Designing a minibinder against UPF0102 protein KC653_00345

The target was the UPF0102 protein KC653_00345, from the bacterial candidate phyla, and the binder was a helical miniprotein of 79 residues. All structures and binding effects described here, however plausible, were computed rather than measured.

Target sequence: MKQELGRKGEQAAAAYLVREGFTVLAKNITIRAGEIDLLALAPCGTLVIVEVKTRASQRFGSSLESLSRKKQQSLKRTARILVKKMSWKRAWRIDLIGIDVMNHGRAQLRHIKNVELVH

Starting design: QEEEAEEEFSSFRQRLMKLFYKFKDYSKKKQKLVPELLEGFIALIQALDSDDSDGSSISSLAKSLAKKLESLEREFASQ

This is the structural model for those sequences.
């Protein structure tokens, strides 16, 4: 059930990114350092690591406020390692997409760009 | 043998990034070709990072990607 919800959330995030002019490059990347939900290229040419968080909740907005400090550090480390393995030498960033699934299958999507990574 | 594989991967990575940095400058049709190659490159990174990967599978994927990269380099050079 939660795996199905997460998969649908990732599909919705990918579709949203395409509508916004991004190019989705890869999904569900797994390396020893961790996992990355989506990798995309912004219209401006910036490489974007996207964390997707999906919740079935009436408490709207909690999907965006719930990234623990531990998760944030893990994501930063994993992203840095992937970027290095790719030898990407231009701008890159991390974005968060929160999806709150409500009654009747309705969903609300919020996209926070440039969740700041210090170097 | 491992040294040869690392050199080939480094060369492939450098060549791929040269194309990718020019990504925005190409037609939309050509832009679709680069993501497919990069997706394969990411799969190769994952396989190389994994302890369980079959060396034969890695070699086959690397060969397929090298052919695709060579094809794209020719196509982009004709522009």
């Amino acid at each position: 059930m939660k795996q199905e919800l997460g998969r649908k959330g990732e599909q919705a995030a990918a579709a949203y990114l395409v509508r916004e002019g991004f190019t989705v490059l890869a999904k569900n990347i797994t390396i020893r350092a961790g996992e990355i939900d989506l990798l995309a290229l912004a219209p401006c040419g910036t490489l974007v690591i996207v964390e997707v968080k999906t919740r079935a909740s009436q408490r709207f907005g909690s999907s965006l406020e719930s990234l623990s400090r531990k998760k944030q550090q893990s994501l930063k480390r994993t992203a840095r390692i992937l970027v290095k393995k790719m030898s990407w030498k231009r701008a890159w960033r991390i974005d968060l997409i929160g999806i709150d699934v409500m009654n009747h299958g309705r969903a609300q999507l919020r996209h926070i760009k440039n969740v700041e990574l210090v170097h | 043998q491992e040294e040869e594989a690392e050199e080939e991967f480094s060369s492939f990575r450098q060549r791929l990034m040269k194309l990718f940095y020019k990504f925005k400058d190409y037609s939309k049709k050509k832009q679709k070709l680069v993501p497919e190659l990069l997706e394969g490159f990411i799969a190769l990174i994952q396989a190389l990072d994994s302890d369980d990967s079959d060396g034969s599978s890695i070699s086959s994927l690397a060969k397929s990607l090298a052919k695709k990269l060579e094809s794209l380099e020719r196509e982009f050079a004709s522009q």

The starting design lay with its first two helices across several strands of the target, the end of a helix and the loop that followed it. On binder helix 1, R13, M17 and Y21 engaged the target stretch from K85 to R90, F20 rested against target L25, L41 and W88, and F23 met target T23 and L41. On helix 2, binder P35, L38, F41, I42 and I45 covered a largely hydrophobic surface that included target L25, I29, L39 and M86. Farther along, binder Q46 lay on target I29 and T30, and binder D49 formed a salt bridge with target K85.

Every mutation was in the binder. Each variant was made from, and compared with, the best design at that point, called the parent.

1. With Q46R, binding to the target was expected to fall far below that of the parent. The glutamine, on helix 2, had lain against target I29 and T30, whereas the arginine variant could not be placed on the target with confidence. One possible reason is that a long, positively charged side chain was unwelcome in a region already holding target R32 and K85. The starting design remained the parent.

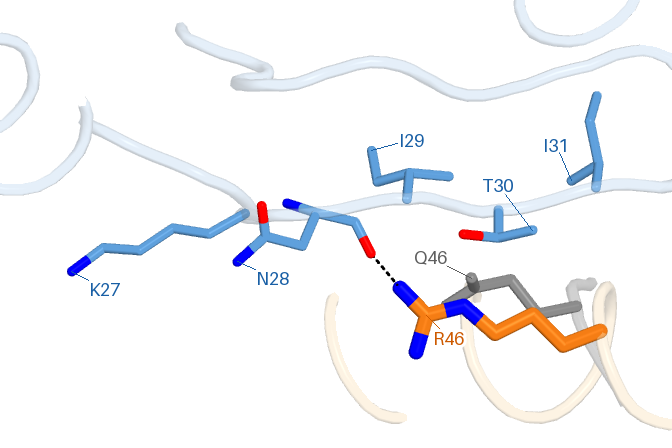
Q46R is shown beside target N28, I29 and T30, with the old side chain in gray, the new one in orange and target residues in blue. Throughout, dashed lines are the polar contacts of just the one model drawn; the discussion ignores those that don't recur across predictions.

2. Were E39D, Q46W and D49F adopted together, the target was predicted to be held much more weakly. Binder E39 had only grazed target L25, but Q46 had covered target I29 and T30, and D49 had bonded to target K85 and the backbone of target R32. No reliable binding arrangement emerged. Phenylalanine cannot make the aspartate's polar bonds, and the new rings may have crowded this end of helix 2, though the mutations' effects could not be separated. None was kept.

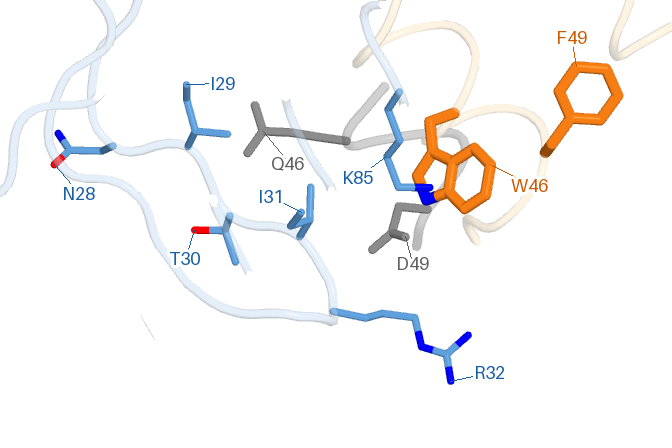
D49F and Q46W are shown near target I29, T30, R32 and K85, with the variant laid onto the parent's pose.

3. The R13F mutant was expected to bind less avidly than the parent and was dropped. From helix 1, the arginine had hydrogen-bonded to target S87 and the backbone of target K85. Phenylalanine leaned on target M86 and W88 but could not supply those bonds. Binder Y21 also lost its bonds to the backbone of target S87 and K89, and binder F20 left target W88. A new bond from binder K24 to the backbone of target P43 apparently did not compensate, suggesting that this edge of the site favored a hydrogen-bond donor.

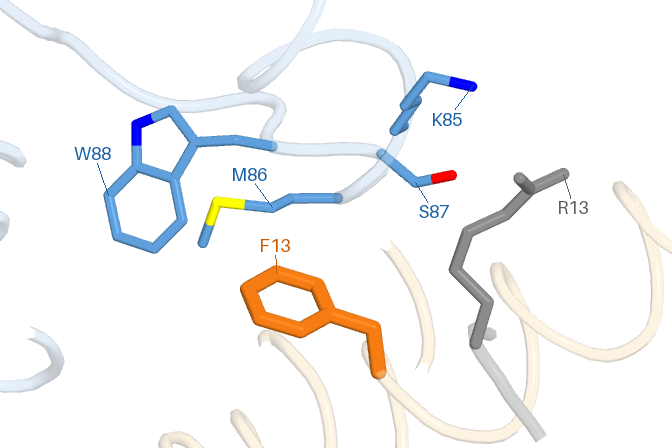
R13F is shown with target K85, M86, S87 and W88.

4. F23Y was, by prediction, probably a neutral change. The phenylalanine on helix 1 had touched target T23 and L41. Tyrosine kept only the leucine contact, and the backbone hydrogen bond from binder Y21 to target R90 disappeared. Either aromatic ring seemed to serve, and the parent kept F23.

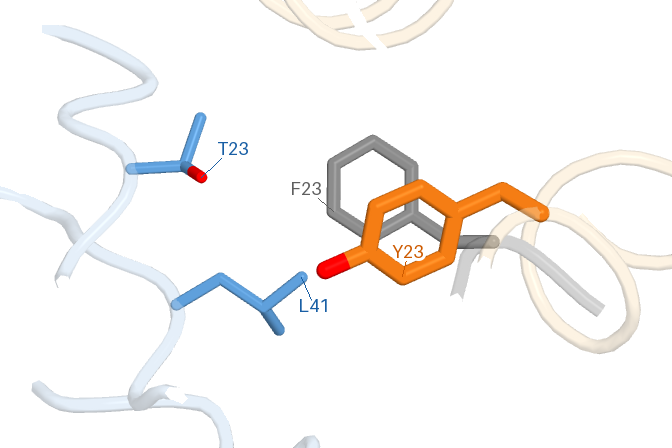
F23Y is shown with target T23 and L41.

5. Once L38K and F41I were introduced, the binder was predicted to bind far more loosely. Both original helix 2 residues had pressed against target M86, with L38 also reaching target L25. The variant had no trustworthy docked position and was discarded. Burying a lysine's charge in a nonpolar patch is costly and was a likely cause, although losing the aromatic ring may have contributed.

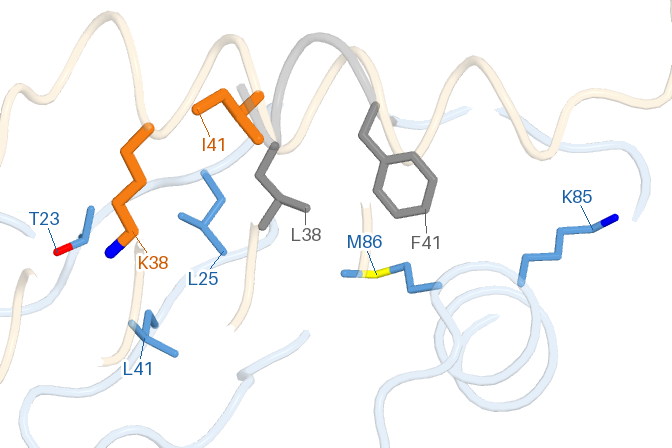
L38K and F41I are shown near target L25 and M86, with the variant laid onto the parent's pose.

6. With L38A, binding was expected to increase relative to the parent. Alanine still touched target L25 but no longer reached target M86. Elsewhere, binder D49 gained packing against target K85, while binder F20 lost target L41 and binder Y21 lost its backbone bond to target R90. These contacts did not readily explain the gain; perhaps a smaller nonpolar side chain let helix 2 settle more comfortably. This variant became the parent.

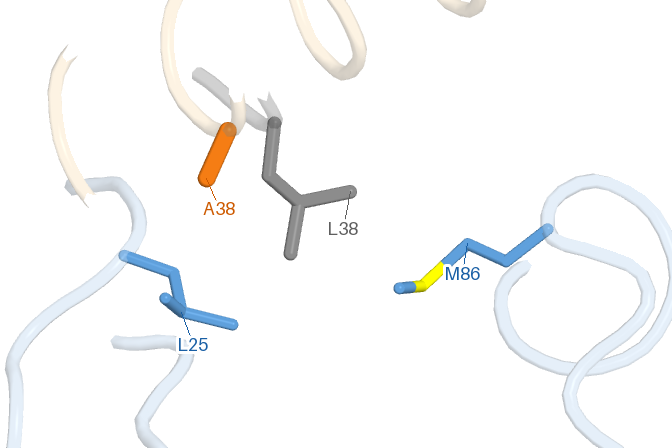
L38A is shown with target L25 and M86.

7. With Q31R and P35A adopted, the target was predicted to be held more tightly. Both lay early in helix 2. The glutamine had brushed target T23, and the arginine made similarly faint contact with target G21, T23 and P43. The proline had rested on target T23, whereas alanine only skimmed target T23, V24 and L25, and binder D49 lost its packing on target K85. The contacts offered no clear reason for the gain. Alanine suits a helix better than proline does, but neither mutation was tested alone. Both were carried forward.

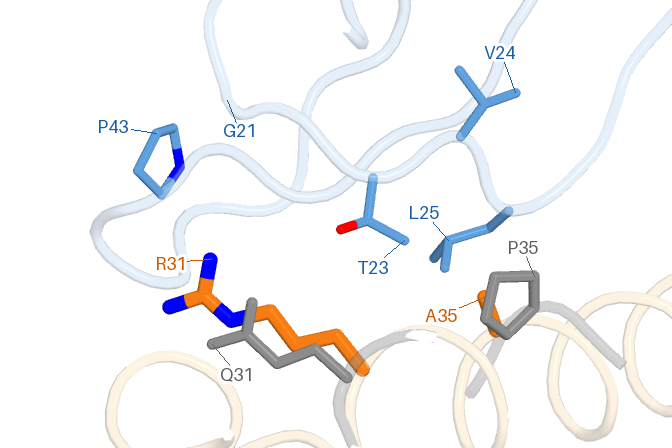
P35A and Q31R are shown with target G21, T23, V24, L25 and P43.

8. The mutant carrying A35R and S50P was expected to bind far less avidly than the parent. The arginine, like the alanine, only grazed target V24 and L25, and binder position 50, in the loop after helix 2, stayed in marginal contact with target R32. Helix 1 gained some packing on target L25 and M86, but binder M17 lost target S87, and binder I42 lost target A26 and L39. The bulky arginine or the rigid proline may have shifted helix 2. Neither was kept.

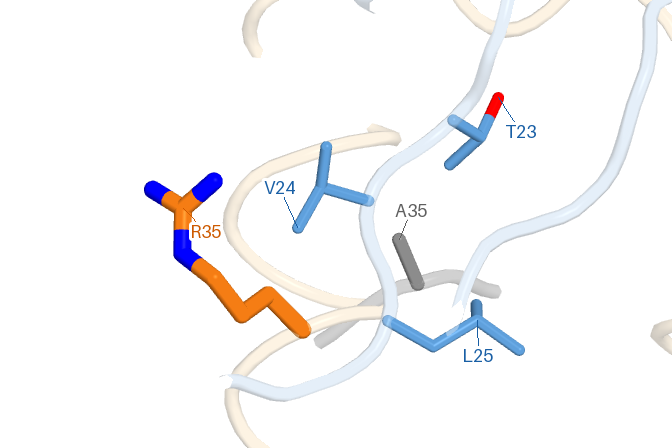
A35R is shown with target T23, V24 and L25.

9. R31E with Q46V probably made a worse binder, according to the prediction. The glutamate retained only a light touch on target T23. In the parent, binder Q46 had lain on target I29 and T30 and hydrogen-bonded to the latter's backbone; valine kept just the packing on target T30. A short, branched side chain may have lacked the necessary reach, although the charge reversal could also have mattered. The parent stood.

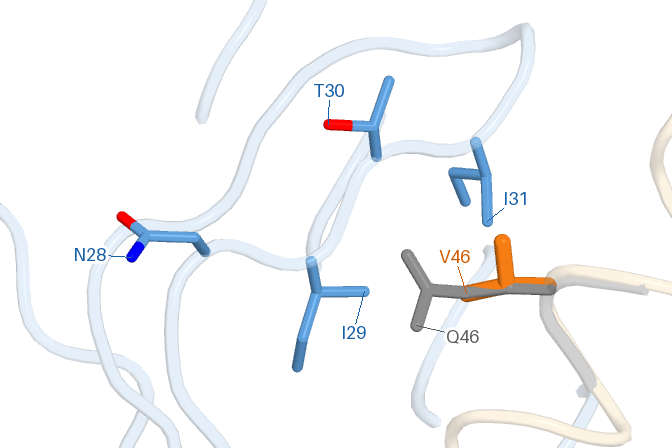
Q46V is shown with target N28, I29, T30 and I31.

10. Once F20K and A38K were in place, the binder was computed to hold the target far more loosely. Binder F20 had rested on target W88, and binder A38 on target L25. Neither lysine found a lasting contact, and the binder took up a different position. Charges on both helices probably made this face incompatible with the target's hydrophobic surface. The variant was set aside.

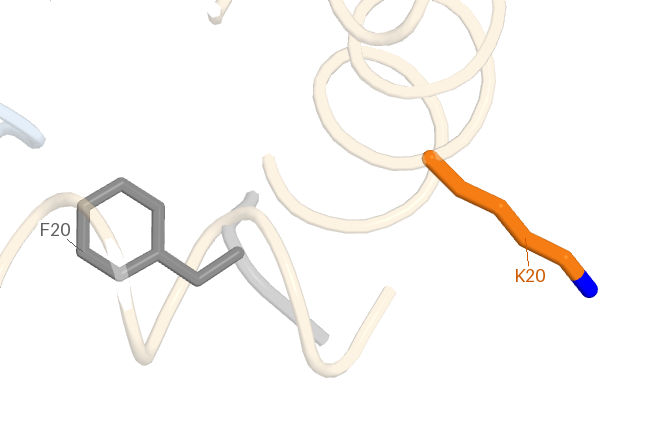
F20K is shown with the parent laid onto the variant's pose and no target residue close enough to draw.

11. With Y21K, F41I and D49S, binding was expected to decrease sharply, and none was kept. Binder Y21 had lain against target W88 and R90 and bonded to the backbone of target K89. Binder F41 had covered target M86, and binder D49 had held target R32 and K85. No dependable complex was obtained. Aromatic packing and a salt bridge were removed at once, so no single loss could be blamed.

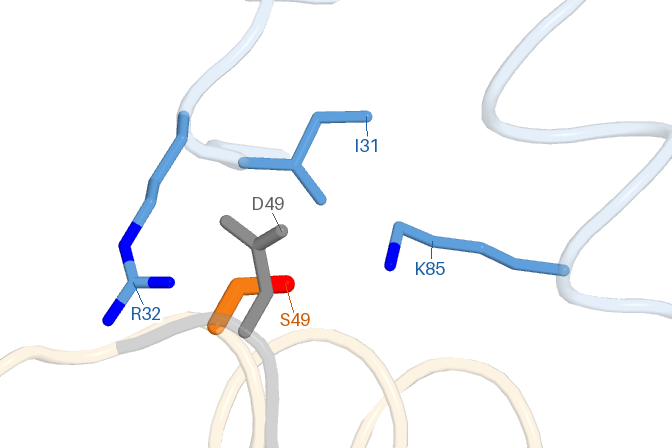
D49S is shown with target I31, R32 and K85.

12. Were D49L adopted, the target was predicted to be held more weakly. Leucine packed against target I31 and K85 and kept a backbone-to-backbone hydrogen bond with target R32, but the salt bridge to target K85 was gone. New packing appeared from binder R13, L48 and D51 onto target M86, K85 and R32, respectively. This single mutation suggested that the aspartate's charge and polar bonding were worth more than the added packing, and the parent kept D49.

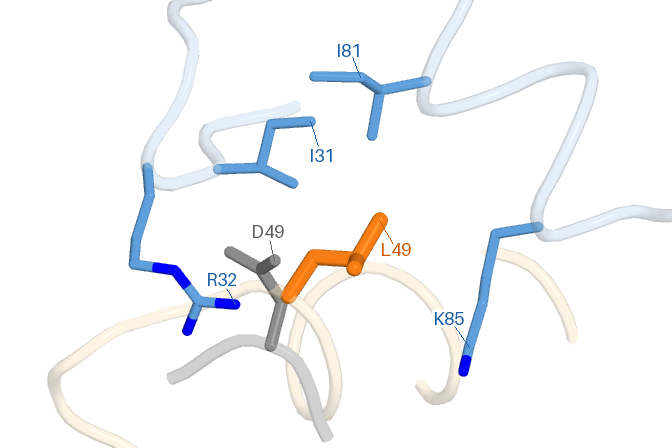
D49L is shown with target I31, R32, I81 and K85.

13. The mutant combining F20L, K24A and Q46M was expected to bind more avidly than the parent. Leucine preserved the phenylalanine's contact with target W88. The lysine had leaned on target C44, whereas alanine only skimmed target P43, C44 and G45. Methionine gave up the glutamine's hydrogen bond but still covered target I29 and T30, and binder R13 and M17 both gained packing on target M86. A flexible, nonpolar methionine plausibly suited target I29, yet the credit belonged to the set as a whole. All three entered the parent.

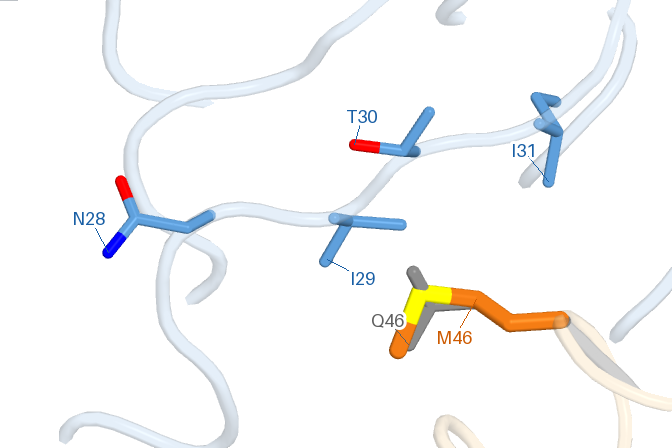
Q46M is shown with target N28, I29, T30 and I31.

14. A24Q was probably neutral for predicted binding. Glutamine, like alanine, made only glancing contact with target P43, C44 and G45. Its amide apparently found no partner at this rim of the interface, and the alanine stayed.

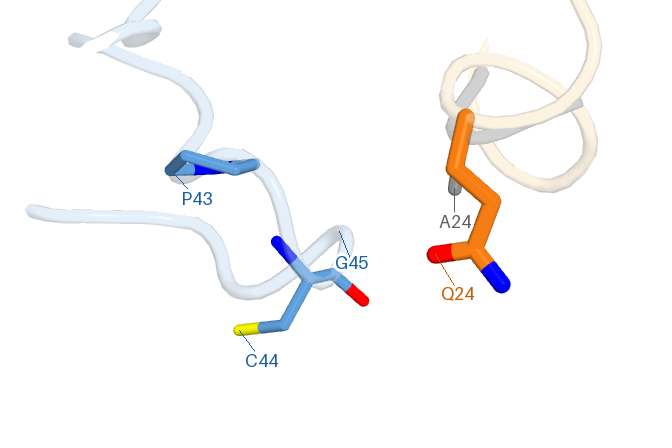
A24Q is shown with target P43, C44 and G45.

15. Once E39D was introduced alone, the binder was predicted to bind as before. The glutamate on helix 2 had brushed target L25, and the shorter aspartate brushed target L25 and A26 with the same charge. It was not kept, but it suggested that the loss in variant 2 arose mainly from Q46W, D49F or both.

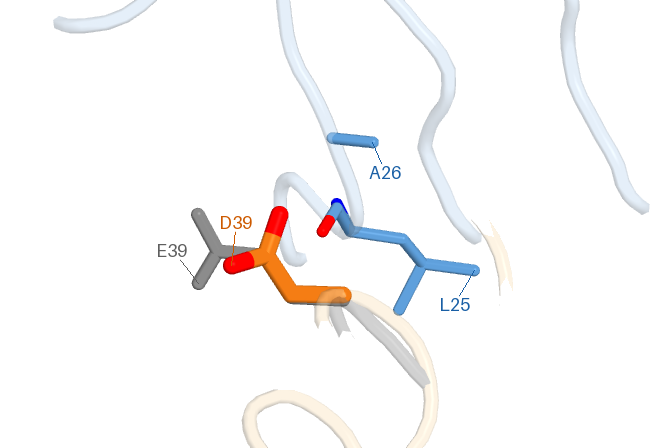
E39D is shown with target L25 and A26.

16. With I42Y and M46N, binding was expected to drop far below the parent's. Tyrosine kept the isoleucine's contacts with target A26, I29, L39 and M86 and added target L25. Asparagine traded the methionine's packing for a hydrogen bond to the backbone of target T30. Meanwhile, binder M17 lost target S87, and binder I45 lost target M86. The larger ring may have wedged the surfaces apart, or the shorter asparagine may have left target I29 less covered. Both were discarded.

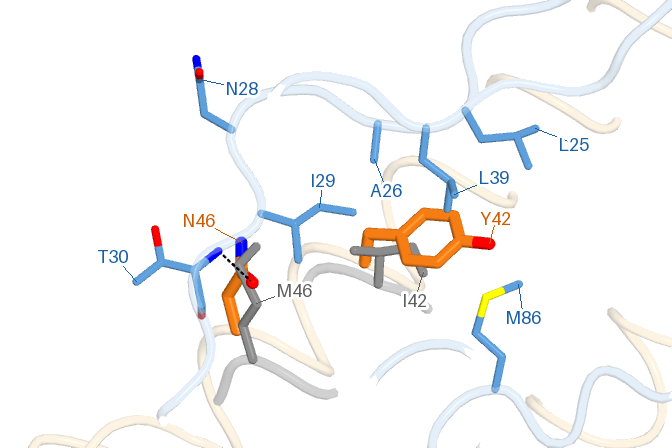
I42Y and M46N are shown with target L25, A26, I29, T30, L39 and M86.

17. Were G55D and L61M adopted, the target was predicted to be held about equally tightly. Both positions lay on helix 3 and had no persistent contact with the target before or after, which probably explained the indifference. The parent was unchanged.

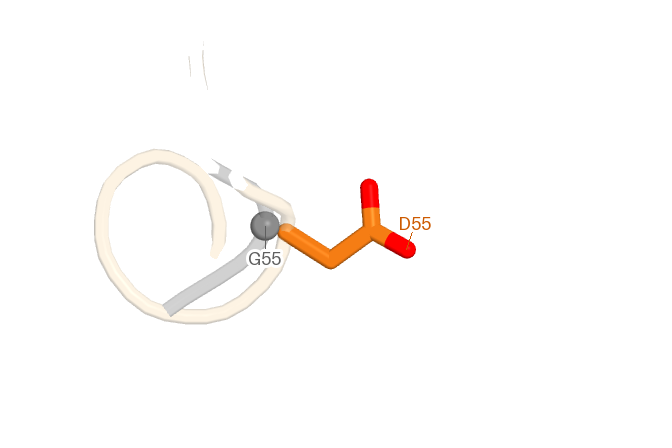
G55D is shown, with no target residue near enough to draw.

18. The F12I mutant was expected to bind much as the parent did. Although this helix 1 position adjoined binder R13, neither phenylalanine nor isoleucine engaged the target steadily. Exchanging one hydrophobic residue for another seemed tolerated there, and the parent kept F12.

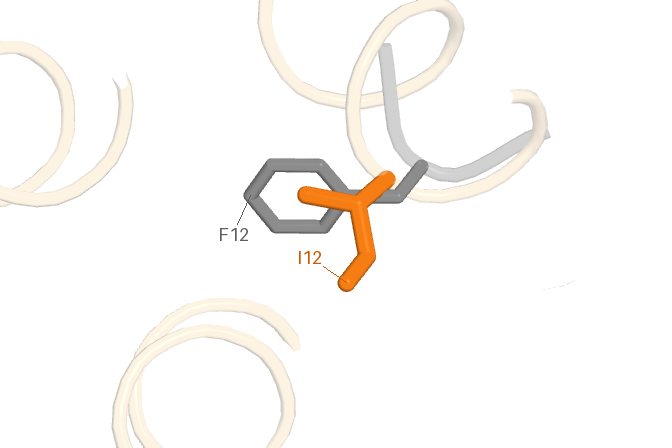
F12I is shown, with no target residue within drawing range.

The best design overall was variant 13, which carried F20L, K24A, Q31R, P35A, L38A and Q46M. It was predicted to bind far better than the starting design, and its interface was modelled with confidence.

Final design: QEEEAEEEFSSFRQRLMKLLYKFADYSKKKRKLVAELAEGFIALIMALDSDDSDGSSISSLAKSLAKKLESLEREFASQ

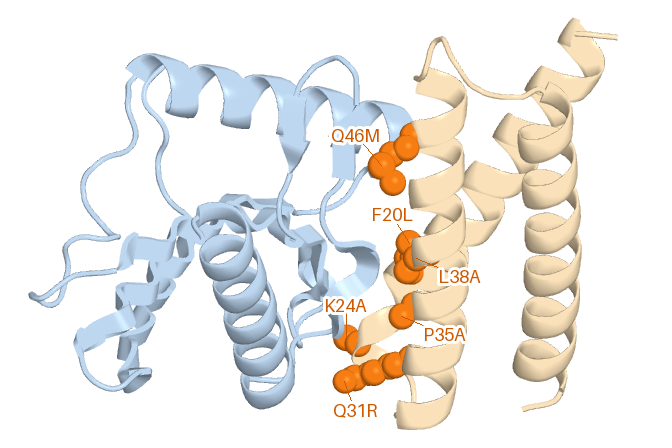
The final complex is shown with the target in pale blue, the binder in pale orange and the side chains that differ from the start as orange spheres.

The predictions favored a closely fitted hydrophobic center with polar anchors at its edges. In the center, binder M17, F41, I42 and I45 surrounded target M86, binder L20 met target W88, and binder position 23 accepted either aromatic ring tried against target L41. At one edge, binder R13 and Y21 hydrogen-bonded to the target around S87, and arginine was preferred to phenylalanine at binder position 13. At the other, binder D49 paired with target K85 and was preferred to leucine, while binder D51 formed a salt bridge with target R32.

Alanine was favored over leucine at binder position 38. Alanine at 35 and a long, uncharged methionine at 46 also belonged to favored designs, though, like L20, A24 and R31, they arrived only in combinations. Binder positions 12, 24, 39, 55 and 61 tolerated substitutions. The predictions argued against arginine at binder position 46 and against removing the polar anchors. On the less direct evidence of combined mutations, they also disfavored lysine at 20 or 38, isoleucine at 41, short side chains at 46, proline at 50, and extra bulk at 35, 42 or 46.